# Side-chain choices in an antibody Fv against a Halanaerobium putative nucleotidyltransferase

The target was a putative nucleotidyltransferase from Halanaerobium.

Target sequence: MSKKYPLLFKDSKKEEKEKRRQEALTKAKEAAKVLKEKYKAEKVVLFGSVLDQDRFYLRSDVDLAVFGLKDELFYKAYAEVMNILSGFEVDLLDYKECRESFKKEIKERGVEL

Starting Fv, numbered sequentially along each chain: VH: QVQLQESGPGLVKPSETLSLTCTVSGFSIKGFYWHWVRQAPGKGLEWLGVIADSGSSSYNTPFTSRLTISVDTSKNQFSLKLSSVTAADTAVYYCARELYRSFGHWGQGTLVTVSS VL: EIVLTQSPDFQSVTPKEKVTITCRASQSIRFYLHWYQQKPDQSPKLLIRHADILESGIPSRFSGSGSGTDFTLTINSLEAEDAATYYCQQGKEIPATFGQGTKLEIK

Predicted starting complex, target first:
Amino acid sequence: MSKKYPLLFKDSKKEEKEKRRQEALTKAKEAAKVLKEKYKAEKVVLFGSVLDQDRFYLRSDVDLAVFGLKDELFYKAYAEVMNILSGFEVDLLDYKECRESFKKEIKERGVEL
Amino acid sequence: QVQLQESGPGLVKPSETLSLTCTVSGFSIKGFYWHWVRQAPGKGLEWLGVIADSGSSSYNTPFTSRLTISVDTSKNQFSLKLSSVTAADTAVYYCARELYRSFGHWGQGTLVTVSS
Amino acid sequence: EIVLTQSPDFQSVTPKEKVTITCRASQSIRFYLHWYQQKPDQSPKLLIRHADILESGIPSRFSGSGSGTDFTLTINSLEAEDAATYYCQQGKEIPATFGQGTKLEIK
């Protein structure tokens, strides 16, 4: 009876980080659909470290900006987004309430979902 | 215009229950978070707890055994009960509305004195 | 629990001078830092949310800056009505916490 030694994958932390980043991207698209269809948001933009393979760590936040969401729906929508992105730390930001540095990042480097 | 107003007894005896109600006018209580914050005379601000219109609540750790926050959406009100009070609970009590993680609207506050 | 430490505790300032108040968080709160003004016998008033967004109706002499753990409230040309106690508050997580306050007096 032979025992297999654990195989060390080349750059196993790099593969784990990228798999987690791709999962975040997939779930963020699902969350964006709910925000637009159920909550009538005008659009949803993904930004921040999730867009950059080299900046997205296992504990990184997923940053989503939402446009045209009514104030009284914000926390209900946020809770649903957190459920969809279970396993991630999520920042849902209302674009009109973002600081200027975030507005610039969203406009210049964000990905509309 | 949004207005919050605290109401309740201004004098409470030691060991009894402090009970306050915040009445919200100018908009619906639904969709926001509602907080209680207090301030002992000459001291800083102390966060007590929060409630959503669903009735889901969370309390600051020192108060988990004595504090109850409740909401009545039909009356557009939320309330605080603090049991087993002592002189250390003498403070001005504020209710506040939260949106976007900050407190943009506050009641005027009500002083509650715990004394024999 | 996230502890906020303000500096200074007290400051006595001549009108029209620049005032700087700092708030330091015990761990990163990103930009979820808010500033309040409280005058005697009044409720707190939100001045700045999310570190640098000036609330509607607040004079432009007030500004905020910072991210992560180090934040600053600035009053560029102090006015007599700015005598008050100033508090920072973090909204990153529950429990919400406040700094100990900075009392600002006018000479």

Every structure and binding outcome described here was computed, not measured.

## Heavy-chain contacts with the helical face

The first variant changed heavy-chain F to R at position 32, in CDR-H1, where the ring lay against target D71 and E72. Relative to the starting design, which served as the first reference, this was predicted to be severely damaging. No reliable complex emerged. Although arginine complements acidic residues, its charge apparently could not replace the ring's packing.

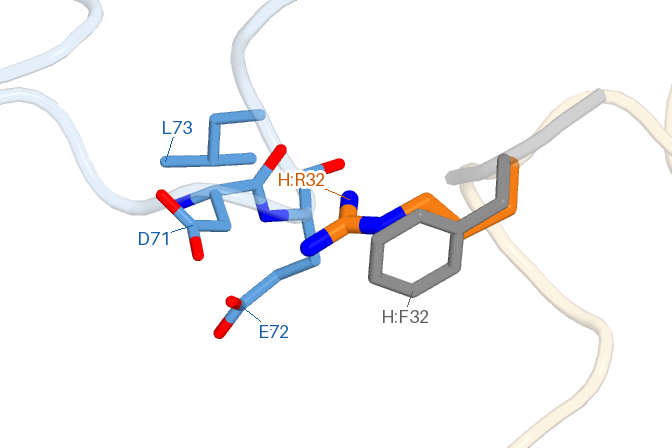
Heavy-chain F (gray) to R (orange) at position 32, overlaid on the reference pose, with target D71, E72 and L73 in blue. Dashes in these pictures mark polar contacts in a single prediction; only those that persist from model to model count as bonds in the text.

In CDR-H3, heavy-chain E98 formed a hydrogen bond with target Y75. Mutating E to R at position 98 was predicted to be highly damaging. The Fv could no longer be placed with confidence, perhaps because the site could not accommodate a longer, positively charged side chain.

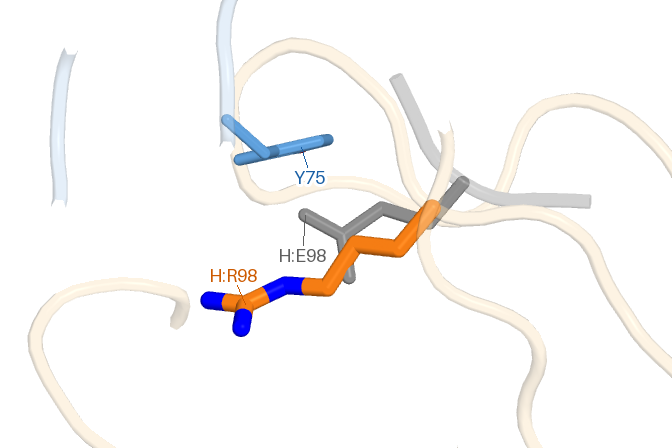
Heavy-chain E to R at position 98, with target Y75.

The same partner of target Y75 was next changed from E to M at heavy-chain position 98. This mutation was predicted to be tolerated, leaving the reference unchanged. Methionine only grazed the tyrosine, suggesting that the hydrogen bond was dispensable and that arginine's difficulty lay in its own charge or bulk.

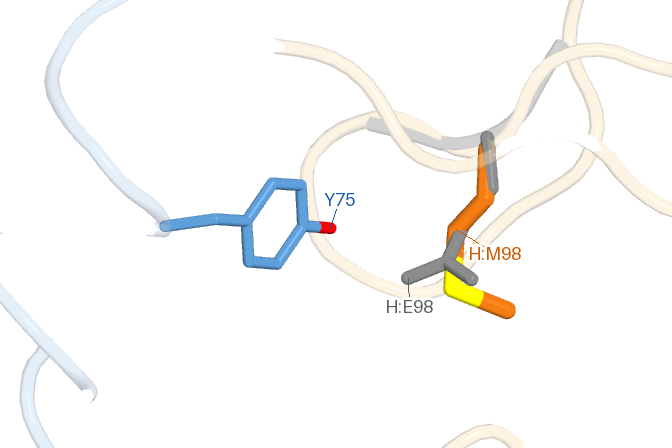
Heavy-chain E to M at position 98, beside target Y75.

## The aspartate cluster and the helical face

Light-chain R30, in CDR-L1, formed salt bridges with target D61, D63 and D91. A change of R to F at position 30 was predicted to be strongly damaging. Modelling gave no dependable binding arrangement, probably because a neutral ring left the clustered carboxylates without a countercharge.

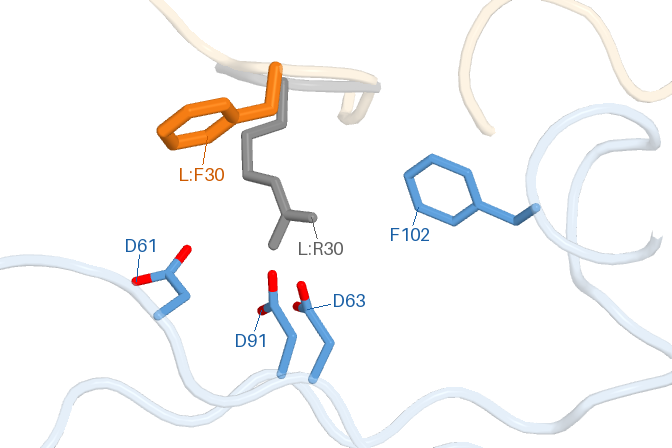
Light-chain R to F at position 30, overlaid on the reference pose, with target D61, D63, D91 and F102.

Heavy-chain A52, in CDR-H2, made no consistent contact with the target. The variant with A to F at position 52 was predicted to be advantageous and became the reference. The new ring rested against target Y75 and K76. It likely bridged a gap that alanine could not, since both a tyrosine ring and a lysine's hydrocarbon stem offer nonpolar surface.

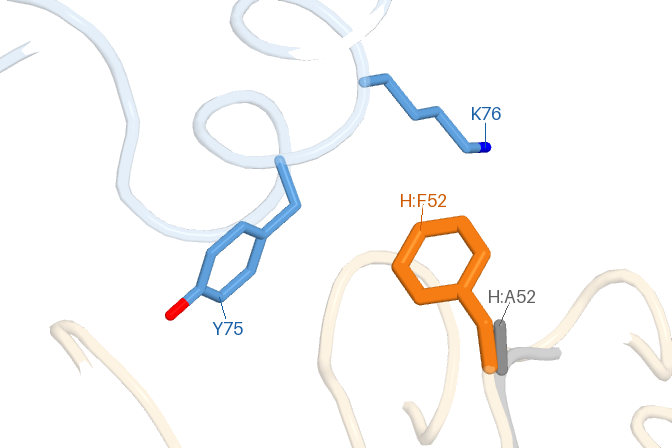
Heavy-chain A to F at position 52, with target Y75 and K76.

## CDR-L2 and the heavy-chain loops

In CDR-L2, light-chain D52 lay against target R99 and formed a salt bridge with it. The prediction for D to W at position 52 was that it would be severely damaging. With no trustworthy complex to inspect, lost charge pairing and the bulk of the indole were both plausible causes.

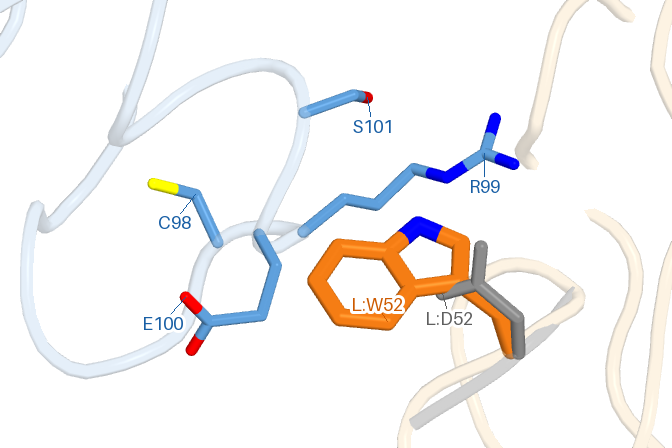
Light-chain D to W at position 52, overlaid on the reference pose, with target C98, R99, E100 and S101.

Another variant changed heavy-chain R to M at position 101, a CDR-H3 residue whose backbone hydrogen-bonded to target Y75. It was predicted to be damaging. Methionine kept the backbone bond and made contact with target Y78, so the contacts alone did not explain the decline. Losing a positive charge near an acidic surface may have contributed.

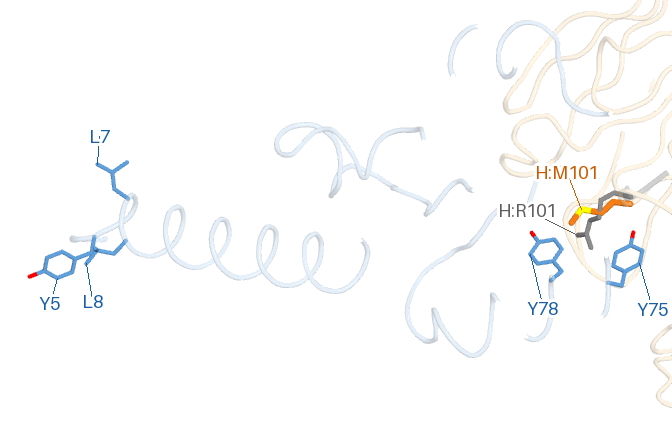
Heavy-chain R to M at position 101, with target Y5, L7, L8, Y75 and Y78.

The heavy-chain ring lying against target D71 and E72 was then mutated from F to N at position 32. This was predicted to be highly damaging, and the binding geometry became uncertain. A small polar residue had fared as poorly as a long charged one, pointing to a need for the ring's broad surface.

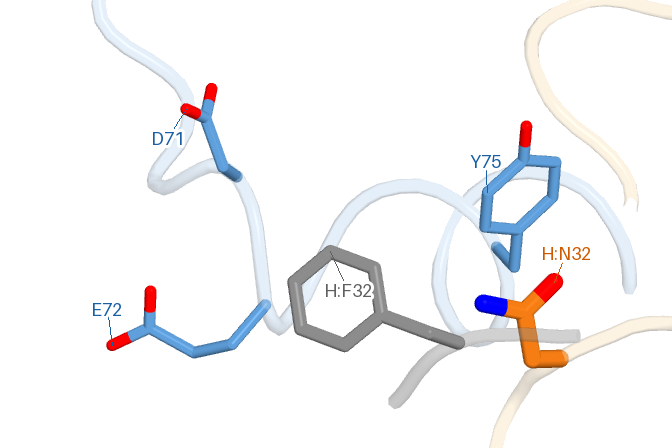
Heavy-chain F to N at position 32, with target D71, E72 and Y75.

## Light-chain contacts with the target's E97–R99 loop

Light-chain D to E at position 52 lengthened the salt-bridge partner of target R99 by one methylene group. The change was predicted to be tolerated but was not carried forward. Glutamate preserved both the packing and the salt bridge, suggesting that charge mattered more than exact length.

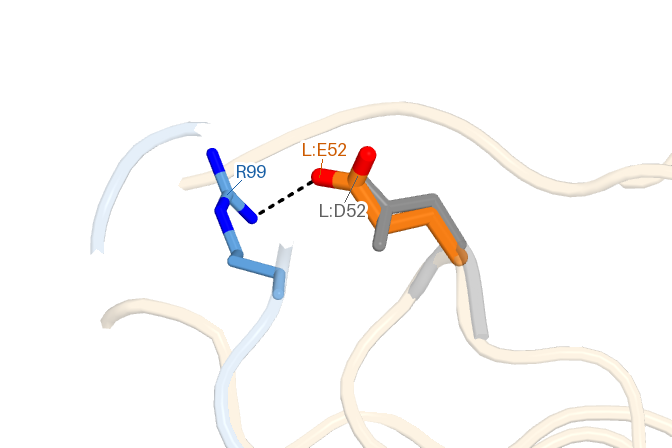
Light-chain D to E at position 52, with target R99.

Light-chain R49, a framework residue, met target E97 through packing, a salt bridge and a hydrogen bond to the glutamate's backbone. Changing R to T at position 49 was predicted to be strongly damaging, and no convincing complex was obtained. Short and neutral, threonine presumably could neither reach the glutamate nor balance its charge.

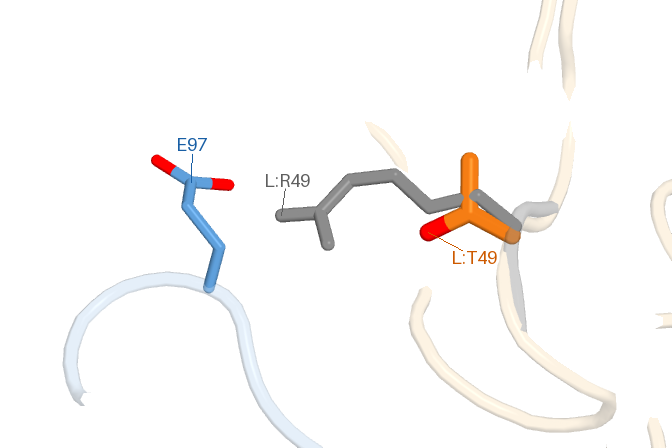
Light-chain R to T at position 49, overlaid on the reference pose, with target E97.

Nearby in CDR-L2, light-chain I53 nestled against target C98 and R99. The I to E mutation at position 53 was predicted to be severely damaging, leaving the Fv's placement unresolved. Despite the neighbouring target arginine, this site probably needed nonpolar packing, and a carboxylate is costly to shield from water.

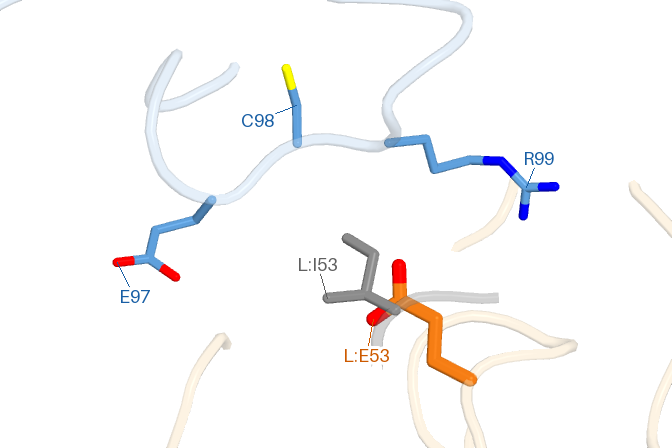
Light-chain I to E at position 53, with target E97, C98 and R99.

## Around target Y75 and R99

Heavy-chain Y33, in CDR-H1, leaned on target Y75. Mutation of Y to L at position 33 was predicted to be advantageous, and it joined heavy-chain F52 in the new reference. Leucine maintained the contact, while heavy-chain E98 now also pressed against the target tyrosine. The smaller side chain may have let its neighbours fit more closely around that ring.

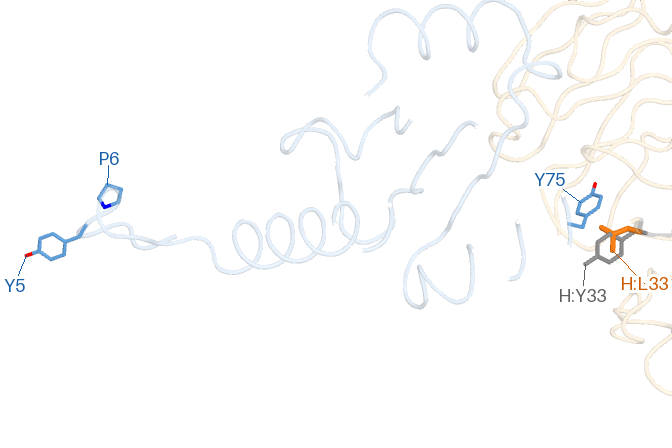
Heavy-chain Y to L at position 33, with target Y5, P6 and Y75.

Heavy-chain F to Y at position 32 added a hydroxyl to the ring touching target D71 and E72. Predicted to be tolerated, it left the reference as it was. Tyrosine touched the same residues, which, alongside the arginine and asparagine results, supported the inference that the aromatic ring was the useful feature.

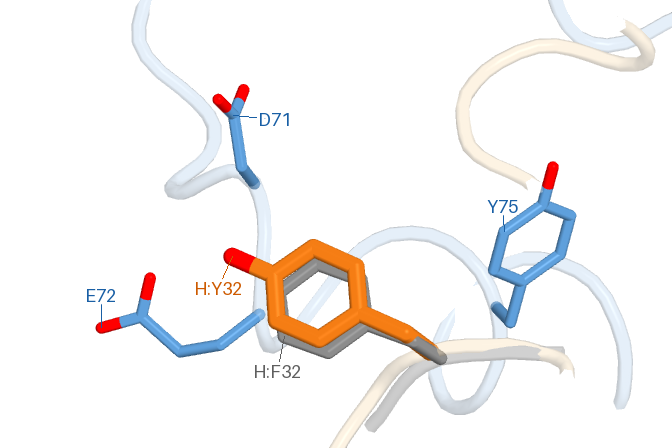
Heavy-chain F to Y at position 32, with target D71, E72 and Y75.

The light-chain aspartate paired with target R99 was next changed from D to Y at position 52. This was predicted to be highly damaging, and no credible binding mode was found. Both aromatic replacements had fared badly whereas glutamate was accepted, consistent with a need for negative charge, although crowding could not be excluded.

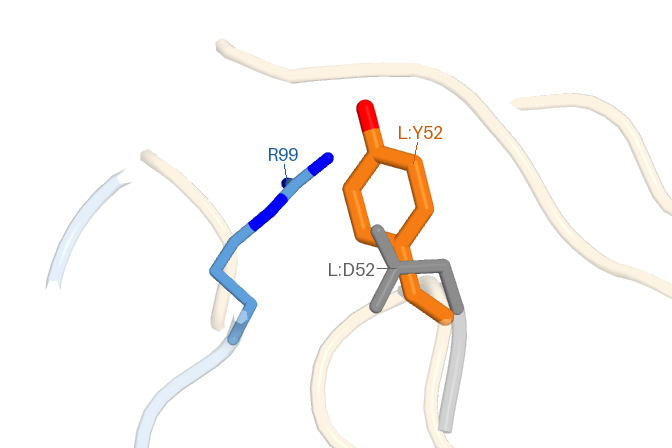
Light-chain D to Y at position 52, overlaid on the reference pose, with target R99.

In the reference, heavy-chain L99 of CDR-H3 sat against target D71. The L to K mutation at position 99 was predicted to be advantageous and was retained. Lysine only brushed target Y75 and E97, but other contacts shifted. Heavy-chain F32 reached target Y75, light-chain R30 settled against target D61, and light-chain R49 gained a hydrogen bond to the backbone of target E97. Meanwhile, heavy-chain E98 lost its hydrogen bond and packing with target Y75, and heavy-chain Y100 lost its hydrogen bond to target D71. These exchanges did not clearly explain the gain, though added positive charge may have suited the acidic surroundings.

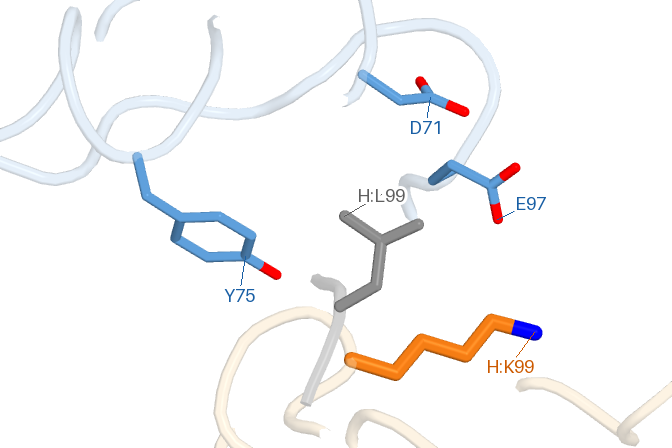
Heavy-chain L to K at position 99, with target D71, Y75 and E97.

## The interface as a whole

The best design combined three heavy-chain mutations: A to F at position 52, Y to L at position 33, and L to K at position 99. Together they were predicted to be strongly advantageous over the start, and the interface was modelled with confidence.

Final Fv: VH: QVQLQESGPGLVKPSETLSLTCTVSGFSIKGFLWHWVRQAPGKGLEWLGVIFDSGSSSYNTPFTSRLTISVDTSKNQFSLKLSSVTAADTAVYYCAREKYRSFGHWGQGTLVTVSS VL: EIVLTQSPDFQSVTPKEKVTITCRASQSIRFYLHWYQQKPDQSPKLLIRHADILESGIPSRFSGSGSGTDFTLTINSLEAEDAATYYCQQGKEIPATFGQGTKLEIK

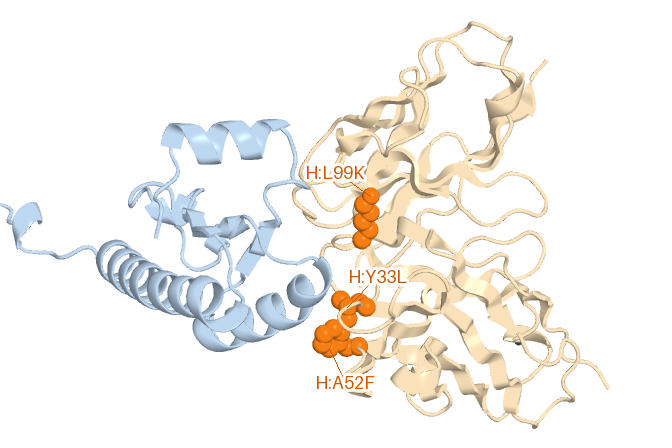
The final complex, with the target in pale blue, the Fv in pale orange and side chains that differ from the start as orange spheres.

On the target's helical face, the predictions favored nonpolar packing around Y75, supplied by an aromatic ring at heavy-chain position 32, leucine at 33 and phenylalanine at 52. In heavy-chain CDR-H3, they preferred lysine to leucine at 99 and arginine to methionine at 101, while accepting glutamate or methionine at 98. In the final model, heavy-chain R101 hydrogen-bonded to target Y78 and formed a salt bridge with target D91. Heavy-chain Y100 and light-chain F31, Y32 and H50 also contacted the target but were never varied.

In the light chain, the predictions favored complementary charges: R30 for the target's aspartate cluster, R49 for target E97, and aspartate or glutamate at 52 for target R99, with nonpolar light-chain I53 alongside. The mutations they most clearly disfavored replaced these light-chain charges with neutral residues, put glutamate at light-chain 53, exchanged the ring at heavy-chain 32 for a nonaromatic polar side chain, or placed arginine at heavy-chain 98.